The target is a bacterial DUF2958 domain-containing protein.

Target sequence: MKLLSDEQAEKLPPLYATENIATKDKIVKIKFFTPDSNWTWYAVEYDKNEKIFFGFVNGHYPEWGYFSLEELEQIKGPLGLHIERDIHFKEQPFGQIKELQ

Starting minibinder sequence: MSEVERLAEELRDLLAEIAREESKGGIESDSLKAARRFVSKLATGRPQPGVDSKNPLVLALRIERHVKEARETYGSALDRALELARQIIAVADQ

This is the structural model for those sequences.
Amino acid sequence: MKLLSDEQAEKLPPLYATENIATKDKIVKIKFFTPDSNWTWYAVEYDKNEKIFFGFVNGHYPEWGYFSLEELEQIKGPLGLHIERDIHFKEQPFGQIKELQ
Amino acid sequence: MSEVERLAEELRDLLAEIAREESKGGIESDSLKAARRFVSKLATGRPQPGVDSKNPLVLALRIERHVKEARETYGSALDRALELARQIIAVADQ
């Protein structure tokens, strides 16, 4: 499965573009998840050249940081399933994401 | 050894020294611990707890973020460490 379409990549702001926006107000545009585990990635910014996101990772530690598209594409969960993009996730401010409350 | 790895080794050694001197039997901050794990992964390639990336630029960006957070606890003791982290980003971004 292709995690990020070219169209979606064009809509993400570049790295550091939201640095002056409060965390709760940063717009999360894309959510990735493990279908066979409980990890989620919430993408806010993206560098098209390096293929690196800035966003929130809810995994071993819930934290803001950087993660690689290419590495996400390689990950397999405990049942051998690849990470998927949540096609039902609507872009919204980070502070309004109900599953994180 | 690559320039990224050489700089990462220098930063790893510096952070270890800061951890010994500034914590002095107290509790090392979580941010400093995290920075040390990410820089160790970058310097050596060996697995580290909580480090889920092999990408040098991702690791460098994570290191810099954790060093900035640790400065809230350790102040100017981390100024050189932050400079090194930013040098690593610049080299890895090439």
């Amino acid at each position: 499965m292709k995690l990020l379409s070219d169209e979606q990549a064009e809509k993400l702001p570049p790295l550091y573009a939201t640095e002056n926006i409060a965390t709760k107000d940063k717009i999360v545009k894309i959510k990735f998840f493990t279908p066979d585990s409980n990890w989620t990635w919430y993408a806010v910014e993206y560098d098209k050249n390096e293929k690196i996101f800035f966003g929130f990772v809810n995994g071993h530690y819930p934290e803001w940081g950087y993660f690689s598209l290419e590495e996400l594409e390689q990950i397999k969960g405990p049942l051998g399933l690849h990470i998927e993009r949540d096609i039902h996730f609507k872009e919204q401010p980070f502070g309004q994401i109900k599953e994180l409350q | 050894m690559s320039e990224v790895e050489r700089l990462a080794e220098e930063l790893r050694d510096l952070l270890a020294e800061i951890a010994r001197e500034e914590s002095k039997g107290g509790i090392e901050s979580d941010s400093l611990k995290a920075a040390r794990r990410f820089v160790s992964k970058l310097a050596t390639g060996r697995p580290q707890p909580g480090v889920d990336s092999k990408n040098p630029l991702v690791l460098a960006l994570r290191i810099e973020r954790h060093v900035k957070e640790a400065r809230e606890t350790y102040g100017s003791a981390l100024d050189r460490a932050l400079e090194l982290a930013r040098q690593i980003i610049a080299v890895a971004d090439q």

All structures and binding effects described here are computed, and none has been tested experimentally.

The first design combines R62T and D93R, which are predicted to make the binder far better at holding the target. On the binder's third helix, Arg62 forms a salt bridge with target Glu63, whereas Thr62 hydrogen-bonds to the backbone of target Tyr66. On the fourth helix, replacing Asp93 removes a negative charge beside target Glu50. Binder Arg37 takes over the bridge to Glu63, and binder Val51 settles against target Trp39 and Trp41. Either substitution could drive the gain, and both enter the parent sequence, the baseline for further changes.

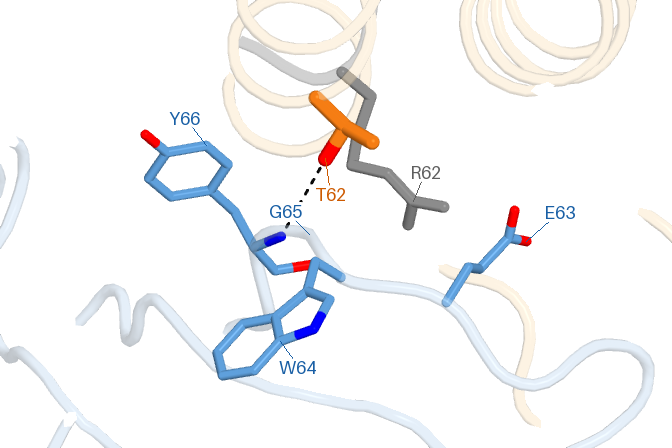
R62T beside target Glu63 and Tyr66, with the old side chain in gray, the new one in orange and target residues in blue. Dashes in these pictures mark polar contacts in a single prediction; the text counts only contacts that most of the models share.

With V58N, the complex is likely looser than with the parent sequence. Val58, on the binder's third helix, nestles against target Ile52, Tyr66 and Phe67, while asparagine keeps only Tyr66. A polar amide probably suits this hydrophobic patch poorly, so valine stays.

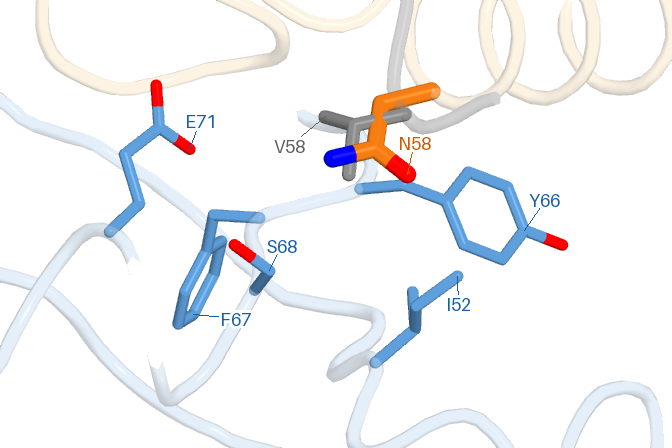
V58N among target Ile52, Tyr66 and Phe67.

Bearing L61I, the binder is expected to bind with about the same strength. Both isomers rest against target Ile52 and Tyr66 from the third helix, suggesting that this hydrophobic position tolerates a change in branching. The parent sequence keeps leucine.

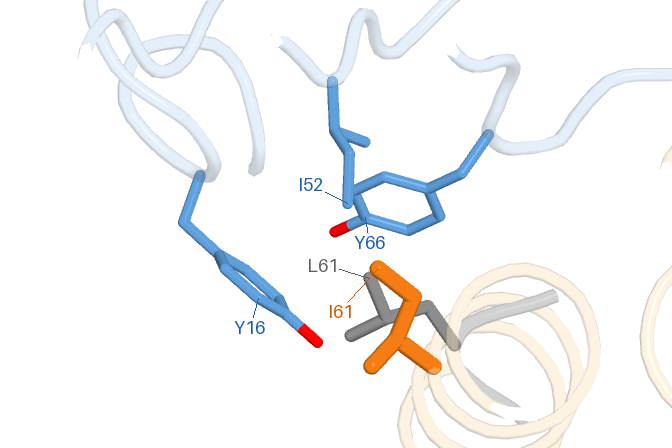
L61I with target Tyr16, Ile52 and Tyr66.

According to the prediction, K54Y makes the binder worse at holding the target. Lys54, in the loop before the binder's third helix, makes a backbone hydrogen bond to target Glu71, which tyrosine only grazes. Tyrosine has the same backbone atoms, so its bulky ring may act indirectly by shifting the loop. Lysine is retained.

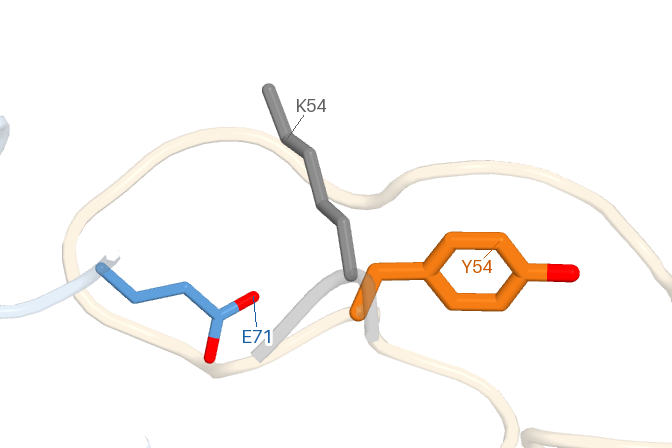
K54Y next to target Glu71.

The complex formed with L61E and R65K together is likely far looser than with the parent sequence. Before the change, binder Leu61 contacts target Ile52 and Tyr66, and binder Arg65, a helical turn away, lies against target Phe54 and Tyr66. The variant cannot be placed reliably on the target, so its contacts are unknown. Putting a carboxylate against hydrophobic side chains is a plausible cost, but the two effects cannot be separated. Both substitutions are dropped.

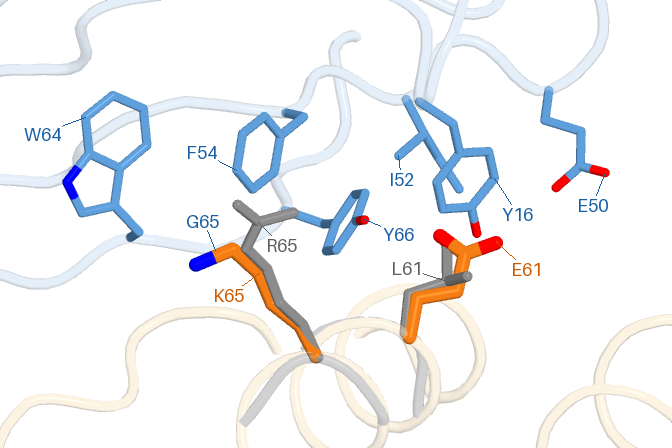
L61E and R65K laid onto the parent sequence's pose, near target Ile52, Phe54 and Tyr66.

With H66Q, the binder's modeled binding strength is essentially unchanged. His66, on its third helix, hydrogen-bonds to the backbone of target Trp64, and glutamine does the same. Both side chains can donate a hydrogen bond, which may be what matters here. Histidine remains.

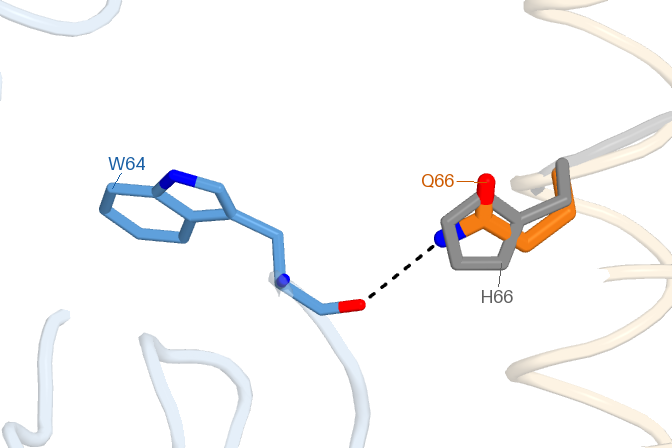
H66Q beside target Trp64.

V58K is predicted to leave the binder far worse at holding the target. It replaces the valine that fits against target Ile52, Tyr66 and Phe67, and no trustworthy bound arrangement emerges. Lysine is long and charged, and stripping water from it at this patch would probably be costly. As with asparagine, the result argues for a compact nonpolar side chain, and valine is kept.

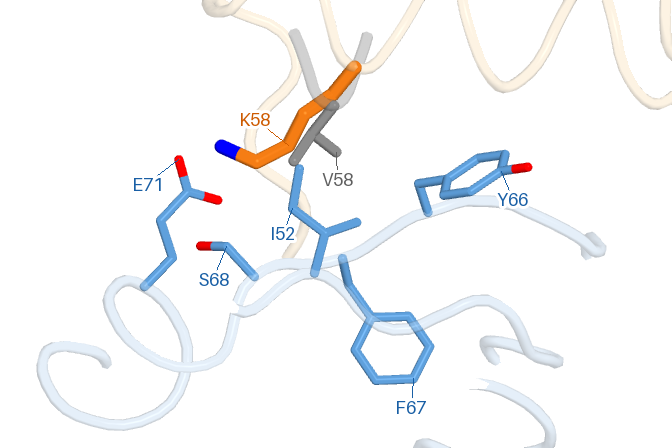
V58K with target Ile52, Tyr66, Phe67 and Ser68.

The complex with the R65Y design is likely far tighter than with the parent sequence. Binder Arg65 leans on target Phe54 and Tyr66, but also brings its positive charge close to target Lys26. Tyrosine removes that pairing and sets a ring against target Phe54 and Trp64. Relief of repulsion and aromatic packing probably both help, and R65Y joins the parent sequence.

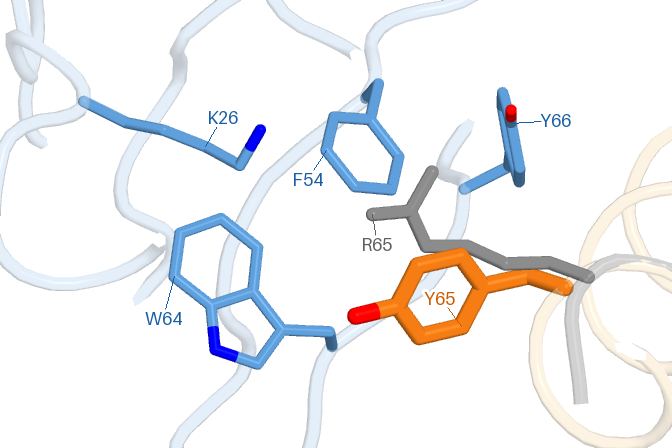
R65Y among target Lys26, Phe54, Trp64 and Tyr66.

Carrying E3R and V51S, the binder is expected to bind about as strongly as before. Position 3, on its first helix, makes no lasting target contact with either side chain. In the binder's loop, Val51 touches target Trp39, Trp41 and Ile75, while serine reaches only Trp39. The lost packing seems to matter little, and neither substitution is adopted.

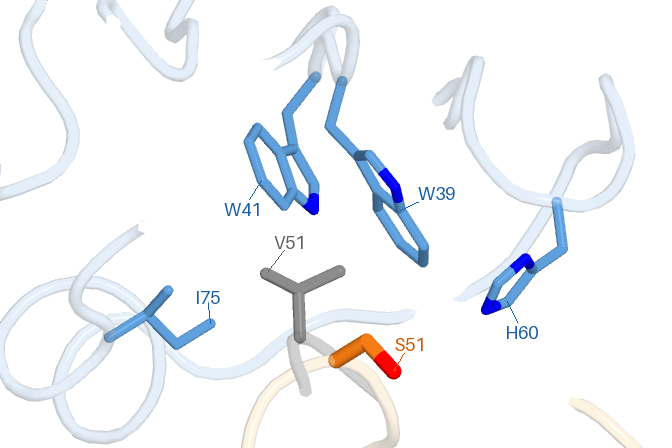
V51S near target Trp39, Trp41, His60 and Ile75.

In the prediction, R37V with H66F weakens the binder's hold on the target. Arg37, on the binder's second helix, lies against target Tyr61 and forms a salt bridge with Glu63, and valine does neither. Binder Phe66 rests on target Glu63 but cannot supply histidine's hydrogen bond to the Trp64 backbone. Either lost polar interaction could contribute, and the pair is set aside.

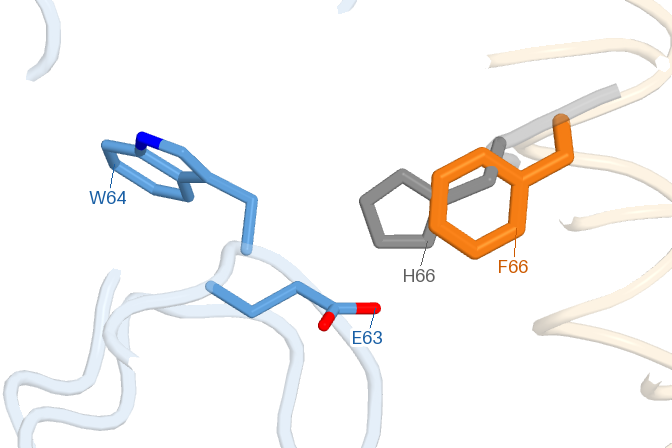
H66F beside target Glu63 and Trp64.

Combining R37I and V58H likely gives a much looser complex than the parent sequence does. Binder Ile37 still touches target Tyr61 but loses the salt bridge. Binder His58 keeps target Tyr66 and Ser68 while giving up Ile52 and Phe67, and the binder's Leu57 and Leu61 also come away from Ile52. This fits the other results at position 58, although R37I may share responsibility. Neither is kept.

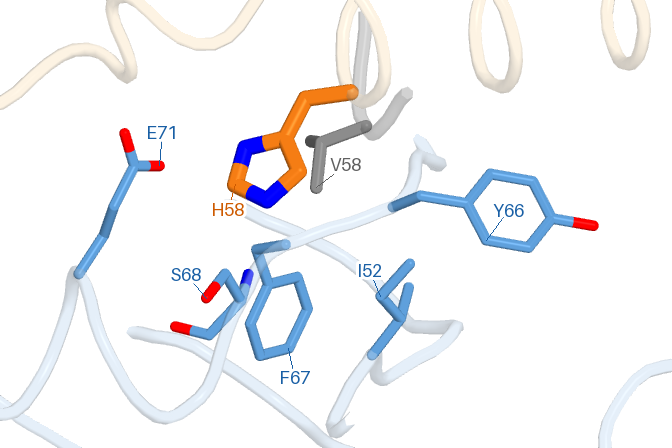
V58H among target Ile52, Tyr66, Phe67 and Ser68.

Bearing R37M and R93Q, the binder has about the same predicted affinity. In the parent sequence, Arg37 and Arg93 form salt bridges with target Glu63 and Glu50, respectively. Methionine merely brushes target Tyr61, and glutamine hardly reaches Glu50. Both bridges appear dispensable, perhaps because water competes well for these charges. The arginines stay, as the exchange brings no clear gain.

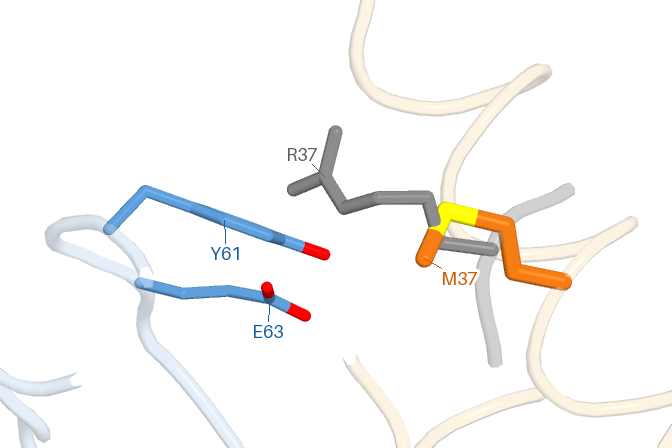
R37M with target Tyr61 and Glu63.

R37K and F38K together are computed to make the binder no better or worse at holding the target. On the binder's second helix, Lys37 loses the bridge to target Glu63 and only skims Tyr61. Next door, binder Lys38 forms a salt bridge with Glu63 where phenylalanine simply rested against it. One bridge may stand in for the other, and the parent sequence is unchanged.

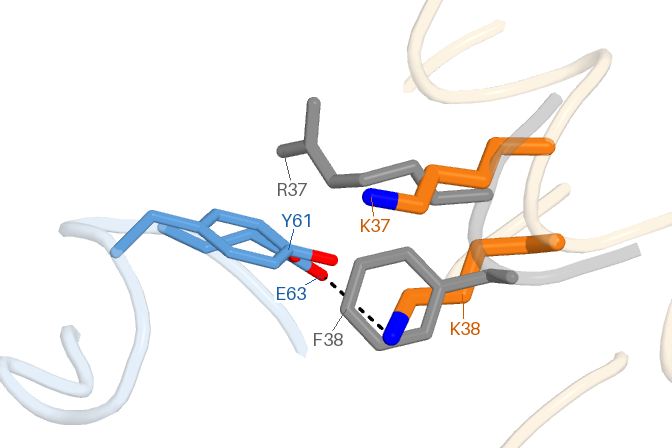
R37K and F38K near target Tyr61 and Glu63.

With V51S alone, the complex is likely no different in strength from that of the parent sequence. Serine again keeps target Trp39 and loses Trp41 and Ile75. With no second substitution to mask a cost, this suggests that valine's extra packing contributes little. Serine offers no clear advantage either and is not carried forward.

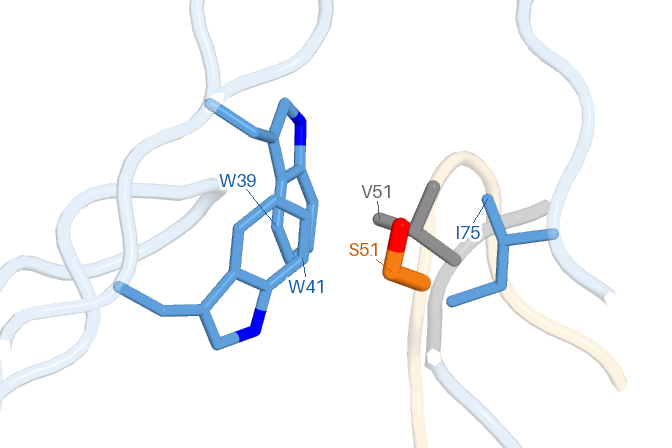
V51S beside target Trp39, Trp41 and Ile75.

The design with D52G and T62S is expected to bind with roughly unchanged strength. Asp52, in the binder's loop, makes only glancing contact with target Trp39 and His60, so glycine has little to lose. Binder Ser62 gives up threonine's packing against target Gly65 but keeps the hydrogen bond to the Tyr66 backbone, hinting that the hydroxyl matters more than the methyl group. Neither substitution is retained.

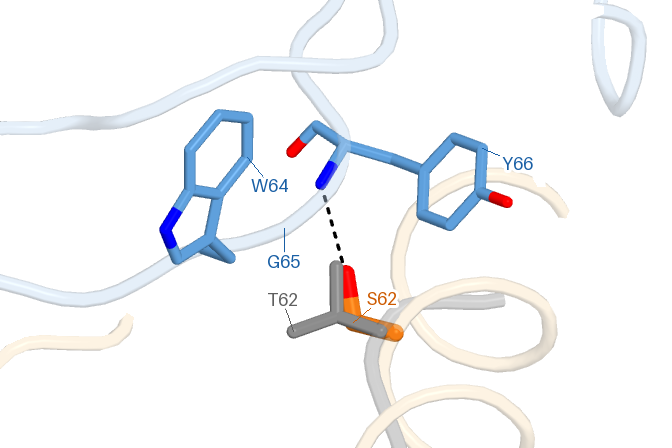
T62S alongside target Trp64, Gly65 and Tyr66.

According to the prediction, D52L makes the binder better at holding the target. Leucine packs against target Trp39, which aspartate only grazes. Nearby contacts shift too: binder Pro49 meets target His60 and Tyr61, while binder Val51 leaves Trp39 and Trp41. A sizable nonpolar side chain probably covers the tryptophan ring in a way that neither aspartate nor glycine can. D52L enters the parent sequence.

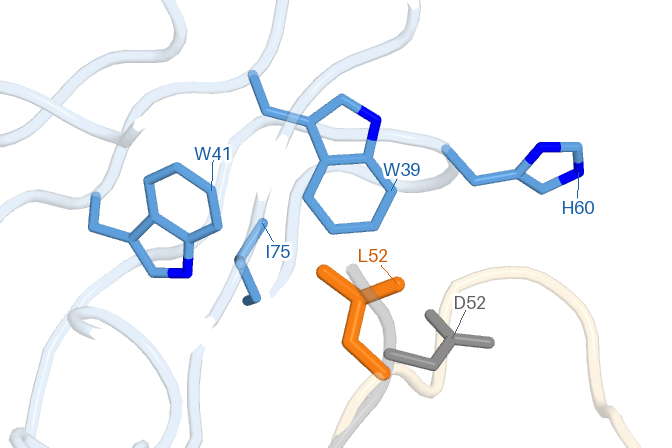
D52L with target Trp39, Trp41, His60 and Ile75.

The complex bearing N55H is likely about as tight as with the parent sequence. Asn55, in the binder's loop, makes a backbone hydrogen bond to target Glu71, and histidine preserves it. That may explain why the swap matters so little, and asparagine stays.

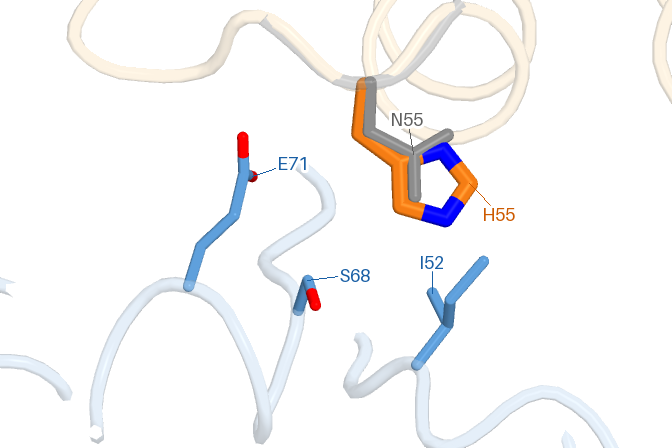
N55H near target Ile52, Ser68 and Glu71.

With N55L, the binder is predicted to bind less strongly. The backbone hydrogen bond to target Glu71 disappears, and binder Val58 loses touch with target Ser68. Unlike the polar asparagine and histidine, leucine may fail to support the loop shape that presents this bond. The substitution is discarded.

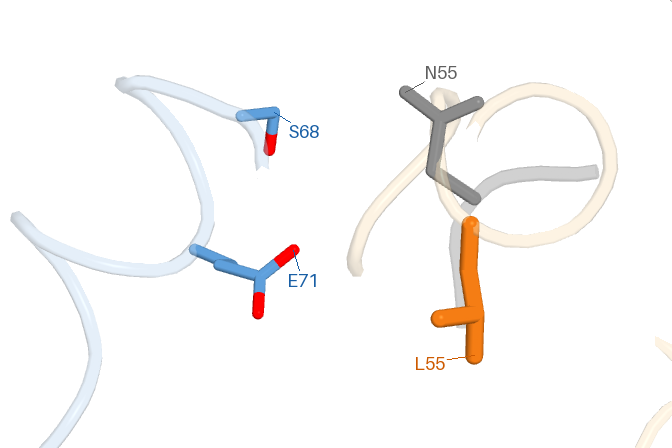
N55L beside target Ser68 and Glu71.

F38K with R93M leaves the binder's predicted hold on the target about the same. Binder Lys38 gains a salt bridge to target Glu63, which phenylalanine scarcely touches, while binder Met93 gives up arginine's bridge to target Glu50. The effects may cancel, or both may be small. Neither substitution is kept.

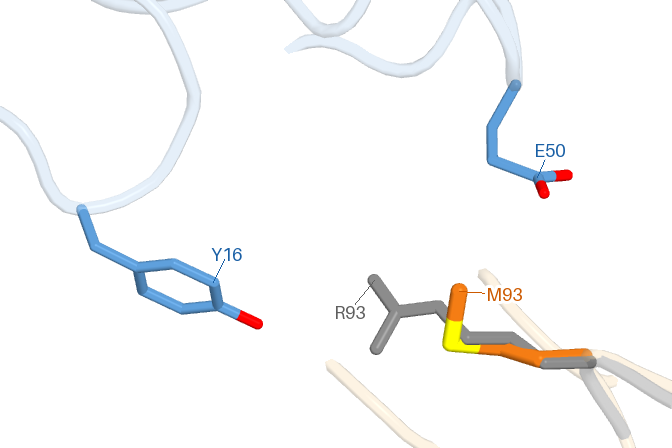
R93M with target Tyr16 and Glu50.

The best design overall carries D52L, R62T, R65Y and D93R, and is predicted to bind far better than the starting minibinder.

Final sequence: MSEVERLAEELRDLLAEIAREESKGGIESDSLKAARRFVSKLATGRPQPGVLSKNPLVLALTIEYHVKEARETYGSALDRALELARQIIAVARQ

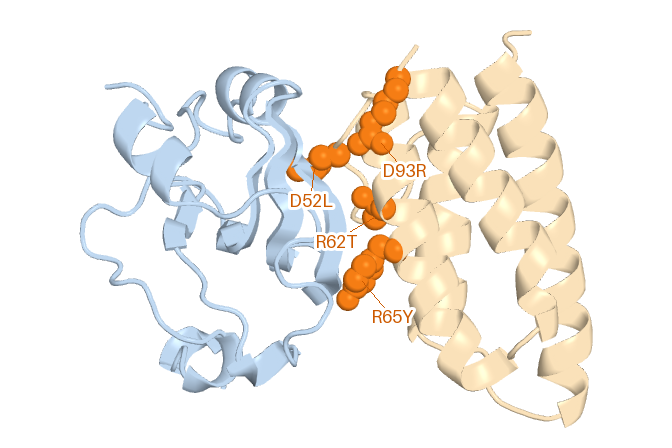
The whole final complex, with the target in pale blue, the binder in pale orange and side chains that differ from the start as orange spheres.

For this target, the predictions favor a helix that lays nonpolar side chains across the target's strands. Binder position 58 does best with compact valine against target Ile52, Tyr66 and Phe67, and position 61 accepts leucine or isoleucine. At position 65, tyrosine against target Phe54 and Trp64 is strongly preferred to arginine near Lys26. Beside this core, the binder's hydrogen bonds to the target backbone can come from threonine or serine at 62 and histidine or glutamine at 66.

In the binder's loop, the models favor leucine at 52 to cover target Trp39, along with residues that preserve the backbone hydrogen bonds to target Glu71: lysine at 54 and asparagine or histidine at 55. Binder positions 37, 38, 51 and 93 look more forgiving, and no single salt bridge appears essential.

The predictions argue against polar or charged side chains at binder position 58, tyrosine at 54 and leucine at 55. Paired substitutions also suggest caution, with less certainty, about glutamate at 61, phenylalanine at 66 and a negative charge at 93 facing the target's Glu50.